The target is a HigA2-like helix-turn-helix domain-containing protein from Sphingomonas: MTTIDPQPPCDARAEAIRANLRLALADQVKAWQVPQSTAAARLGIGRSTLNNILNHDNRRISIASLITMLSRAGADVSVEVALAPAWPEAQ

The starting binder is a nanobody (VHH): QLQLVESGGGLVQAGGSMRLSCAASGSISDVLMGWHRQAPGKQRELVAAIFDGITILDDSVKGRFTISRDNTKNTVYLQMNSLKVEDTAVYYCARRQNPSGGEWTYWGQGTQVTVSS

Co-folded model of the target and the binder:
């Protein structure tokens, strides 16, 4: 086996990204001022999942799911990647 | 105590551009920063947010607004292009530090943006 284990340690940056996407989604949902059952239907998820997103975060909804829900909520998520300075600079 | 100070608002003609700035008294590199707006008679809504290399834009402003930041100046920017009368609102800078808390913890006092036809 020559492949490096693809399961790196829990990255605090990845968790911070996930948590911030959850909070942005919660903000969008709260701005609707509708019952949670209506909001869950708009997002295409169950009410218990929405309640976890809004109040508990104990099931740690994935980044992919959060981006999908943000899109359904009328938000656009863009990712910008800065390259590490592994390339020698001419200057 | 953390302070957020917005600047750059004012009156602008439709189709014009404007750049808002939000200076923070502390580091913004590890926190969610956002711009919200509240138009007369409407609820405050999230317009744009930035964390690390990720930006989130409300669909109503994508293609017209850009959020960016300068971590060396602890400042977040909102570049607003192709402004429309419906963009008229008080724009608030906000910061969130604790993801498990669920609320924006710090708010600026707001800056008025008025778009005339």
């Amino acid at each position: 086996m020559t492949t490096i284990d693809p399961q790196p340690p829990c990255d605090a940056r990845a968790e911070a990204i996930r948590a911030n996407l959850r909070l942005a989604l919660a903000d969008q949902v709260k701005a609707w001022q509708v019952p949670q059952s209506t909001a869950a239907a708009r997002l295409g998820i169950g009410r218990s999942t929405l309640n976890n997103i809004l109040n508990h975060d104990n099931r740690r909804i994935s980044i992919a799911s959060l981006i999908t829900m943000l899109s359904r909520a009328g938000a656009d998520v863009s990712v910008e990647v800065a390259l590490a300075p592994a390339w020698p600079e001419a200057q | 105590q953390l302070q957020l100070v917005e600047s750059g608002g004012g009156l602008v003609q439709a189709g014009g551009s404007m750049r808002l700035s939000c200076a923070a008294s502390g580091s913004i590199s590890d926190v969610l920063m956002g711009w919200h707006r509240q138009a007369p008679g409407k609820q405050r809504e999230l317009v744009a947010a930035i964390f690390d290399g990720i930006t989130i834009l409300d669909d109503s402003v994508k293609g017209r607004f850009t959020i960016s930041r300068d971590n060396t100046k602890n400042t977040v920017y909102l570049q607003m292009n192709s402004l429309k009368v419906e963009d008229t609102a008080v724009y608030y800078c906000a910061r969130r530090q604790n993801p498990s808390g669920g609320e924006w913890t710090y708010w600026g006092q707001g800056t008025q943006v008025t778009v005339s036809s």

The site combines a strand and a helical face. The binder's CDR2 runs alongside the strand, forming backbone hydrogen bonds with target Asp76, Ser78 and Glu80, while side chains from all three CDRs meet the helical face between target Arg13 and Lys30. Numbering is sequential along each chain and follows no antibody scheme. All structures and outcomes here are computed predictions, not experimental measurements.

What does Leu57Tyr/Arg96Ser, in CDR2 and CDR3, do to the starting design?

Prediction: It makes a poorer predicted binder, with no reliable pose. Binder Leu57 paired its backbone with target Asp76, while Arg96 touched target Leu23, bonded to its backbone and formed a salt bridge with target Asp27. Serine lacks that reach and charge, but this step cannot separate the two replacements.

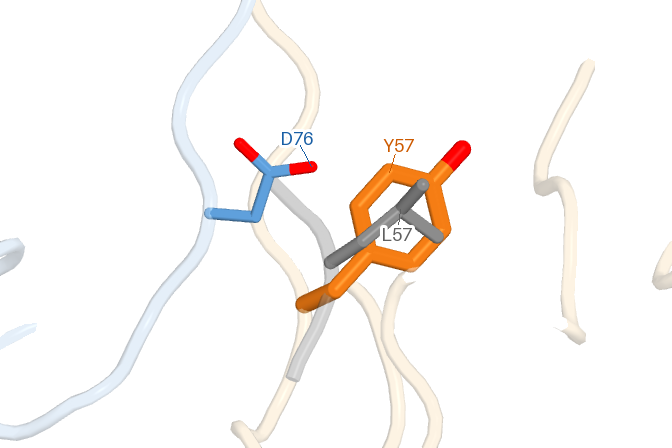
Leu57Tyr beside target Asp76, with the old side chain gray, the new one orange and the target blue. The close-ups each come from a single predicted structure, whose polar contacts are dashed; a bond that most other predictions lack is treated as absent in the text.

How does Phe51Ile/Gly53Ala/Glu103Met fare, again in CDR2 and CDR3?

Prediction: A predicted loss, and the placement is uncertain. The binder's Phe51 ring lay against target Ala16, Ile17 and Asn20, Gly53 bonded to the target Glu80 backbone, and Glu103 paired with target Lys30. Losing the broad ring is one plausible cost.

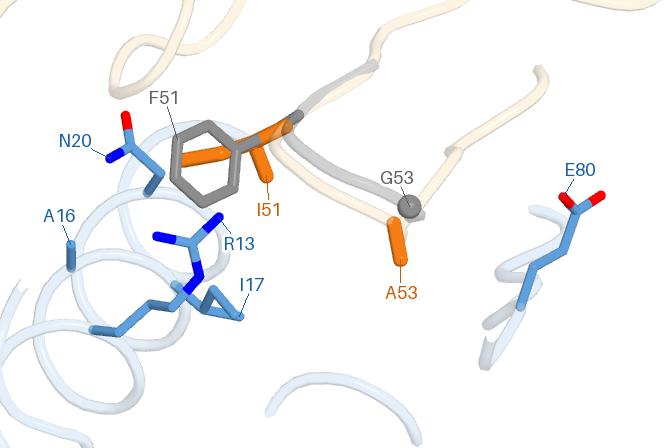
Phe51Ile/Gly53Ala with target Arg13, Ala16, Ile17, Asn20 and Glu80.

What about Ile56Arg alone, in CDR2?

Prediction: This is a poorer predicted binder. Binder Ile56 rested against target Leu21. The variant has no dependable pose, but a long, charged side chain probably suits this nonpolar spot badly.

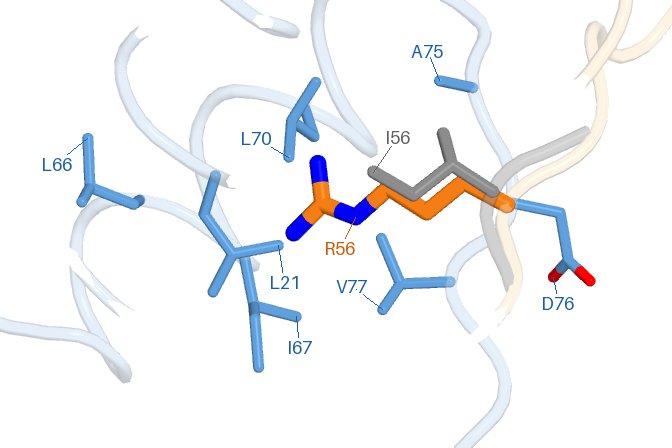
Ile56Arg laid onto the earlier pose, near target Leu21, Leu70 and Val77.

What follows from Leu32Met, in CDR1?

Prediction: A predicted gain, and this variant becomes the current lead. Both side chains lie against target Asn20, so the contacts do not explain the difference. Flexible, unbranched methionine may simply fit the helix surface more easily.

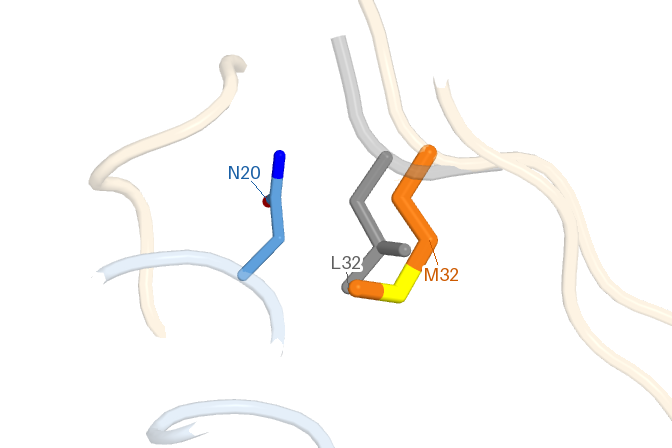
Leu32Met beside target Asn20.

How does the current lead respond to Met32Gly/Phe51Asn/Thr55Tyr, across CDR1 and CDR2?

Prediction: With a large predicted loss and no trustworthy pose. Binder Met32 and Phe51 together covered target Ile17, Asn20 and Leu21, and Thr55 paired with the target Ser78 backbone. Glycine and asparagine remove much nonpolar surface, a likely cost, though the tyrosine may also contribute.

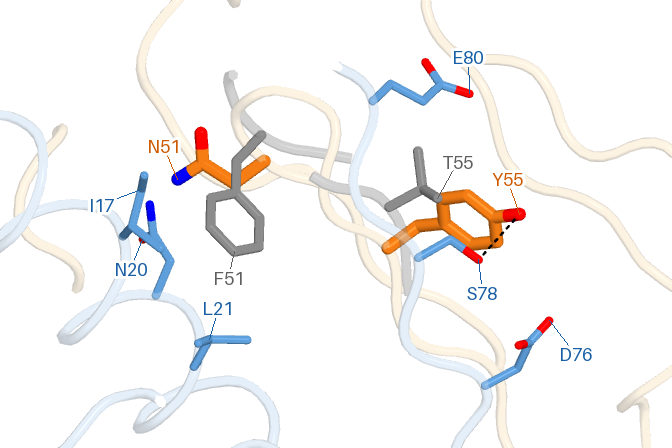
Phe51Asn/Thr55Tyr with target Ile17, Asn20, Leu21 and Ser78.

What does Met32Leu/Leu57Ser do in the same two loops?

Prediction: It gives a far poorer predicted binder that cannot be placed with confidence. It undoes the favorable methionine beside target Asn20 and puts serine opposite target Asp76. Serine can still make backbone bonds, but so small a residue may support the strand less well.

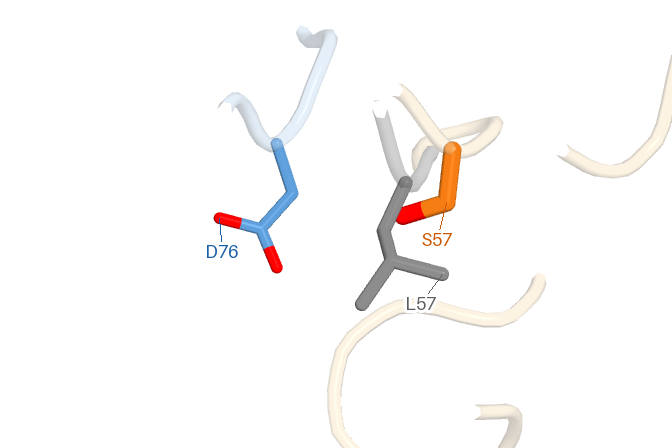
Leu57Ser beside target Asp76.

What comes of Ile56Val/Gly102Glu, in CDR2 and CDR3?

Prediction: A predicted loss, with an unresolved pose. Binder Ile56 lightly touched a mostly nonpolar patch including target Leu21, Ala24 and Val77, and Gly102 grazed target Leu23. Valine may fall short of the patch, or glutamate may be unwelcome near leucine.

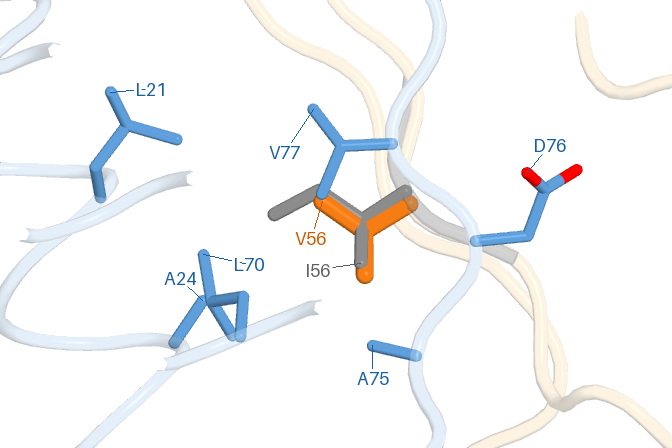
Ile56Val among target Leu21, Ala24, Ala75 and Val77.

How does Asp52Trp, in CDR2, compare?

Prediction: Predicted binding is about the same, so the current lead keeps Asp52. A salt bridge with target Arg13 gives way to ring packing against target Arg13, Ala16 and Ile17. The added surface seems to offset the lost charge pair.

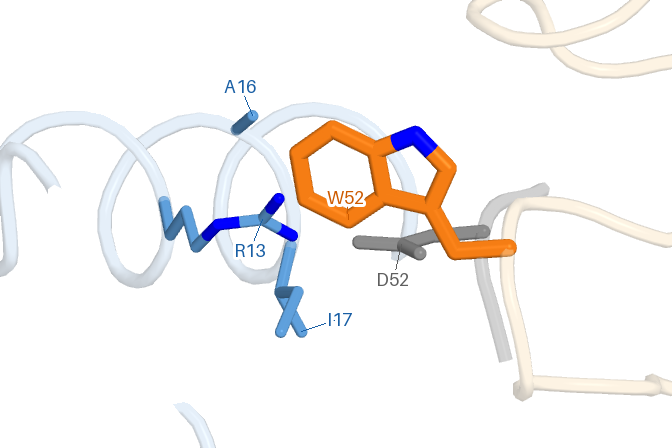
Asp52Trp with target Arg13, Ala16 and Ile17.

What happens when CDR3 takes Arg96Asn/Ser100Tyr/Trp104Arg?

Prediction: The result is a poorer predicted binder with no settled pose. Binder Arg96 formed a salt bridge with target Asp27, Trp104 hydrogen-bonded to the same residue, and Ser100 brushed target Leu23. Disturbing both partners of that aspartate may be costly, but no replacement is isolated.

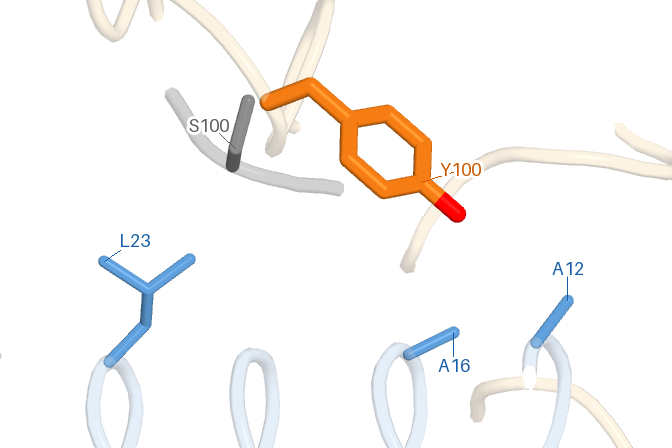
Ser100Tyr laid onto the earlier pose, with target Ala12, Ala16 and Leu23.

And Pro99Ser alone, in CDR3?

Prediction: A predicted loss. Proline skimmed target Asn20, whereas serine makes no lasting contact, and the salt bridge from binder Lys62 to target Asp76 disappears. Proline restricts its backbone, so the effect may come through loop shape.

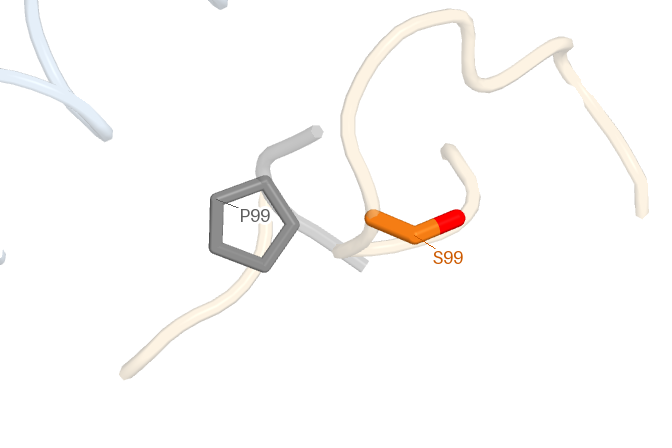
Pro99Ser, with the old binder laid onto the new pose and no target residue close enough to draw.

What does Leu57Tyr/Pro99Ser/Glu103Gly bring to CDR2 and CDR3?

Prediction: A large predicted loss, leaving the pose in doubt. It includes the serine that was unfavorable alone. Binder Glu103 had no stable target contact in the current lead, so glycine may act by loosening the loop further. The part played by tyrosine, opposite target Asp76, cannot be separated here.

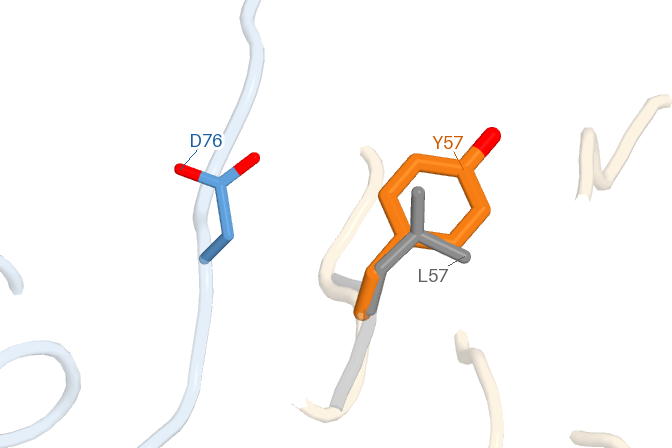
Leu57Tyr beside target Asp76.

What is the effect of Leu57His, in CDR2?

Prediction: Essentially no predicted change, and Leu57 stays. Histidine keeps the hydrogen bond with target Asp76. That bond joins two backbones, which probably explains why a different side chain is tolerated.

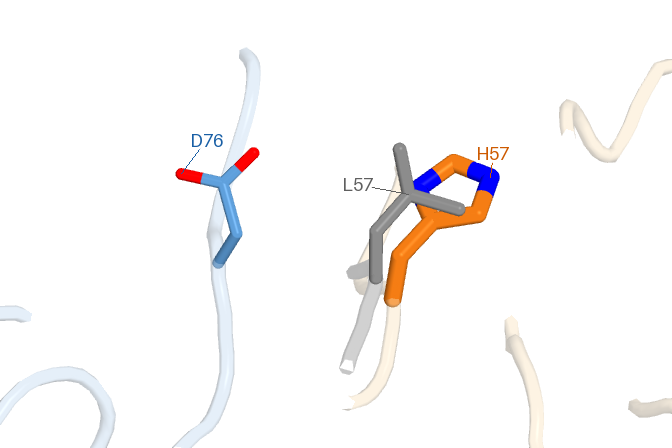
Leu57His beside target Asp76.

How do the CDR2 neighbors Phe51Val/Asp52Glu fare?

Prediction: They make a poorer predicted binder. Valine keeps the contact with target Asn20 but loses the ring's reach to target Ile17 and Leu21. Glutamate touches target Ile17 instead of pairing with target Arg13, so conserving a charge need not conserve a salt bridge. New packing of binder Ile56 against target Leu21 evidently does not compensate.

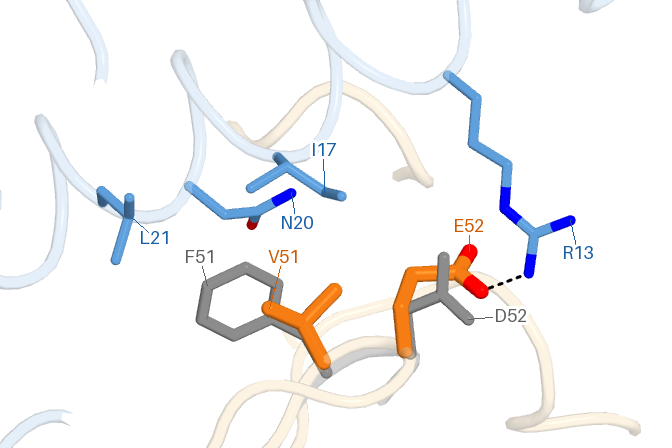
Phe51Val/Asp52Glu with target Arg13, Ile17, Asn20 and Leu21.

What about Gly53Val/Glu103Tyr/Trp104Phe, in CDR2 and CDR3?

Prediction: This is a better predicted binder and becomes the current lead. Binder Val53 keeps the backbone bond with target Glu80 and adds packing there, Tyr103 settles against target Leu23, and Asp52 gains packing with target Arg13 and Ile17. Phe104 cannot make tryptophan's hydrogen bond to target Asp27, and binder Arg96 loses its bond to the target Leu23 backbone. The extra packing plausibly outweighs these losses, though the credit belongs to the set.

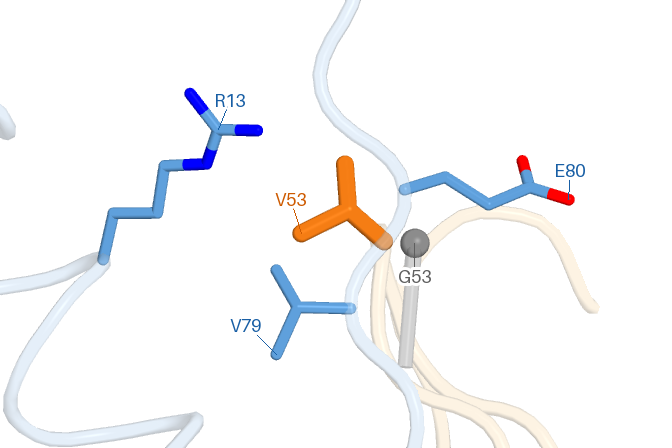
Gly53Val with target Arg13, Val79 and Glu80.

Where does Met32Ile/Phe51Trp/Thr55Arg, in CDR1 and CDR2, take the design?

Prediction: To a large predicted loss, despite new contacts. Binder Ile32 also reaches target Leu23, and Arg55 adds a salt bridge with target Glu80. However, Trp51 trades target Ala16 and Ile17 for Leu21, and target Val79 now meets binder Val53 instead of Ile54. The bulkier ring may shift CDR2 out of its fit, although any of the three could contribute.

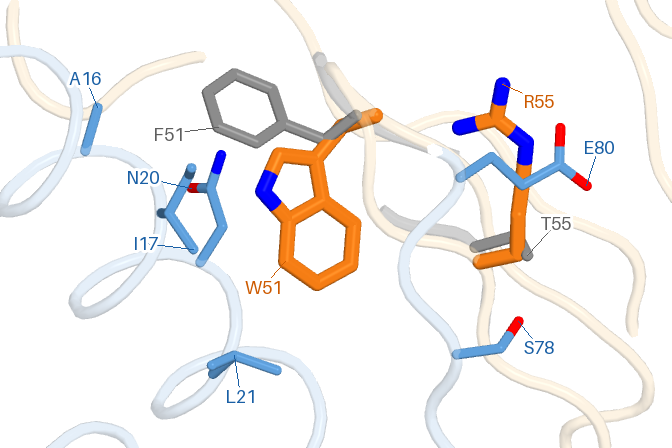
Phe51Trp/Thr55Arg with target Ala16, Ile17, Asn20, Leu21, Ser78 and Glu80.

What does Leu57Tyr do by itself in CDR2?

Prediction: Predicted binding holds about level, and the current lead is retained. The backbone bond with target Asp76 persists, as it did with histidine. This suggests that the earlier losses involving this tyrosine owed more to its companions, although the background has since changed.

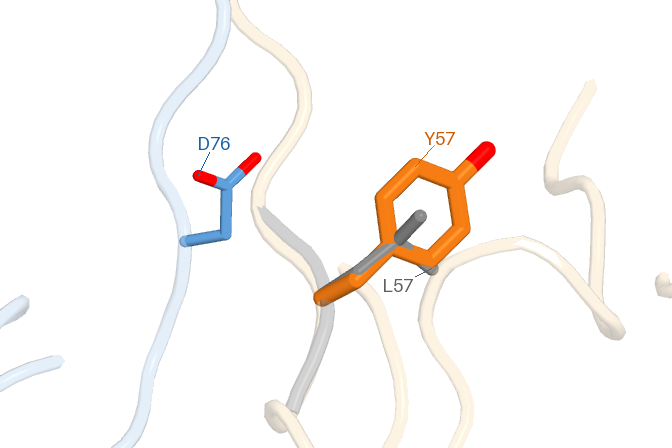
Leu57Tyr beside target Asp76.

How does CDR3 respond to Pro99Tyr/Gly102Thr?

Prediction: With a predicted gain, and both replacements are carried forward. Neither position touches the target consistently before or after, and binder Gln43 loses its hydrogen bond to target Gln33. The contacts leave the gain unexplained, though a change in loop shape is possible.

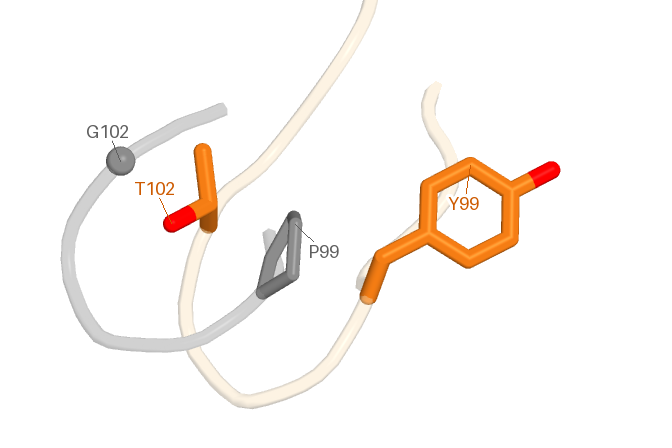
Pro99Tyr/Gly102Thr, with the old binder laid onto the new pose and no target residue close enough to draw.

What results from Ile56Ala/Arg96Ala, in CDR2 and CDR3?

Prediction: A far poorer predicted binder, without a reliable pose. The replacements shorten binder Ile56, which lay lightly against target Leu21, Ala24 and Val77, and remove the arginine that engaged target Leu23 and Asp27. From this step alone, either could be responsible.

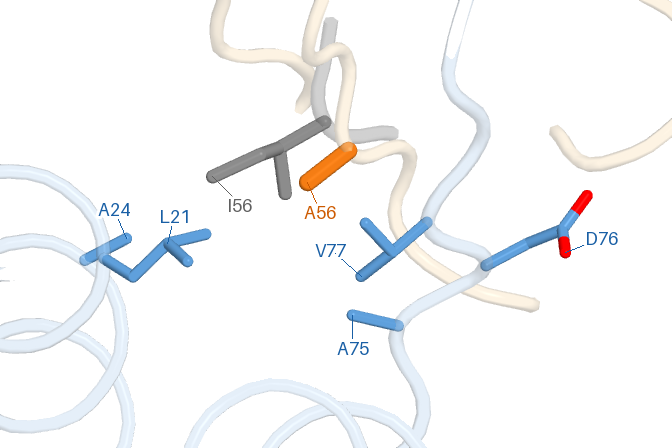
Ile56Ala among target Leu21, Ala24, Ala75, Asp76 and Val77.

What results from Arg96Ala/Ser100Gly, both in CDR3?

Prediction: A better predicted binder, which becomes the current lead. Binder Ala96 only grazes target Leu23, Gly100 brushes target Arg22, and Tyr103 loses its packing with target Ala19 and Leu23. However, target Asp27 exchanges its salt bridge for a hydrogen bond with framework His36, while binder Leu46 meets target Gln28 and binder Thr102 meets target Ala26. Smaller residues may let the helix settle against the framework. Since Ala96 is tolerated here, Ile56Ala is the likelier cause of the previous loss.

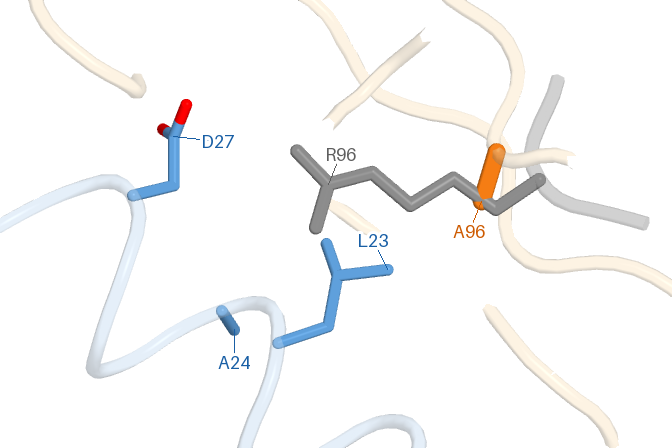
Arg96Ala with target Leu23, Ala24 and Asp27.

This design is the best overall and a far better predicted binder than the start. It carries Leu32Met/Gly53Val/Arg96Ala/Pro99Tyr/Ser100Gly/Gly102Thr/Glu103Tyr/Trp104Phe, and its interface is modelled with confidence.

Final sequence: QLQLVESGGGLVQAGGSMRLSCAASGSISDVMMGWHRQAPGKQRELVAAIFDVITILDDSVKGRFTISRDNTKNTVYLQMNSLKVEDTAVYYCARAQNYGGTYFTYWGQGTQVTVSS

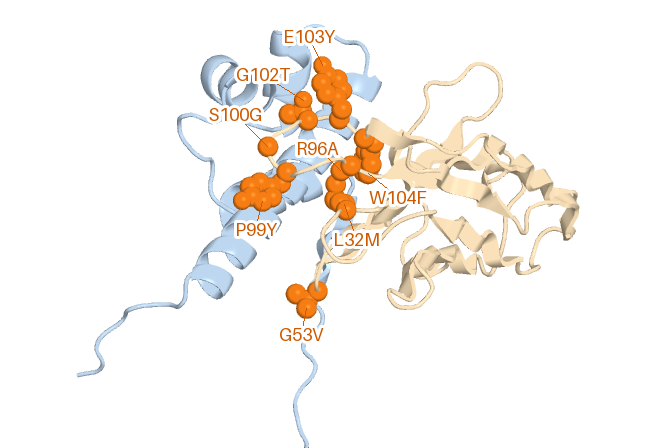
The whole final complex, with the target pale blue, the binder pale orange and side chains that differ from the start as orange spheres.

Along the target's strand, the predictions favor backbone pairing from binder positions 53, 55, 57 and 59 to target Glu80, Ser78, Asp76 and Gly74. Position 57 accepts leucine, histidine or tyrosine. Nonpolar binder side chains do the neighboring packing: Met32 against target Asn20 and Ala24, Phe51 against target Ala16, Ile17 and Asn20, and Ile54 between target Ile17 and Val79. Target Arg13 accepts either aspartate or tryptophan at binder position 52, and binder Lys62 pairs with target Asp76.

Along the helical face, the predictions favor a combination in which binder positions 96 and 100 are small and His36 bonds to target Asp27. In that arrangement, binder Tyr99 meets target Ala16, Thr102 bonds to target Lys30, and Phe104 covers target Leu23 and Asp27.

The predictions argue against charging or shortening Ile56, replacing Phe51, and placing serine at binder position 57 or 99, though of these only Ile56Arg and Pro99Ser are tested alone. They also favor overall fit above any one salt bridge: a design can gain such a bridge and be a far poorer predicted binder, or give one up and be a better one.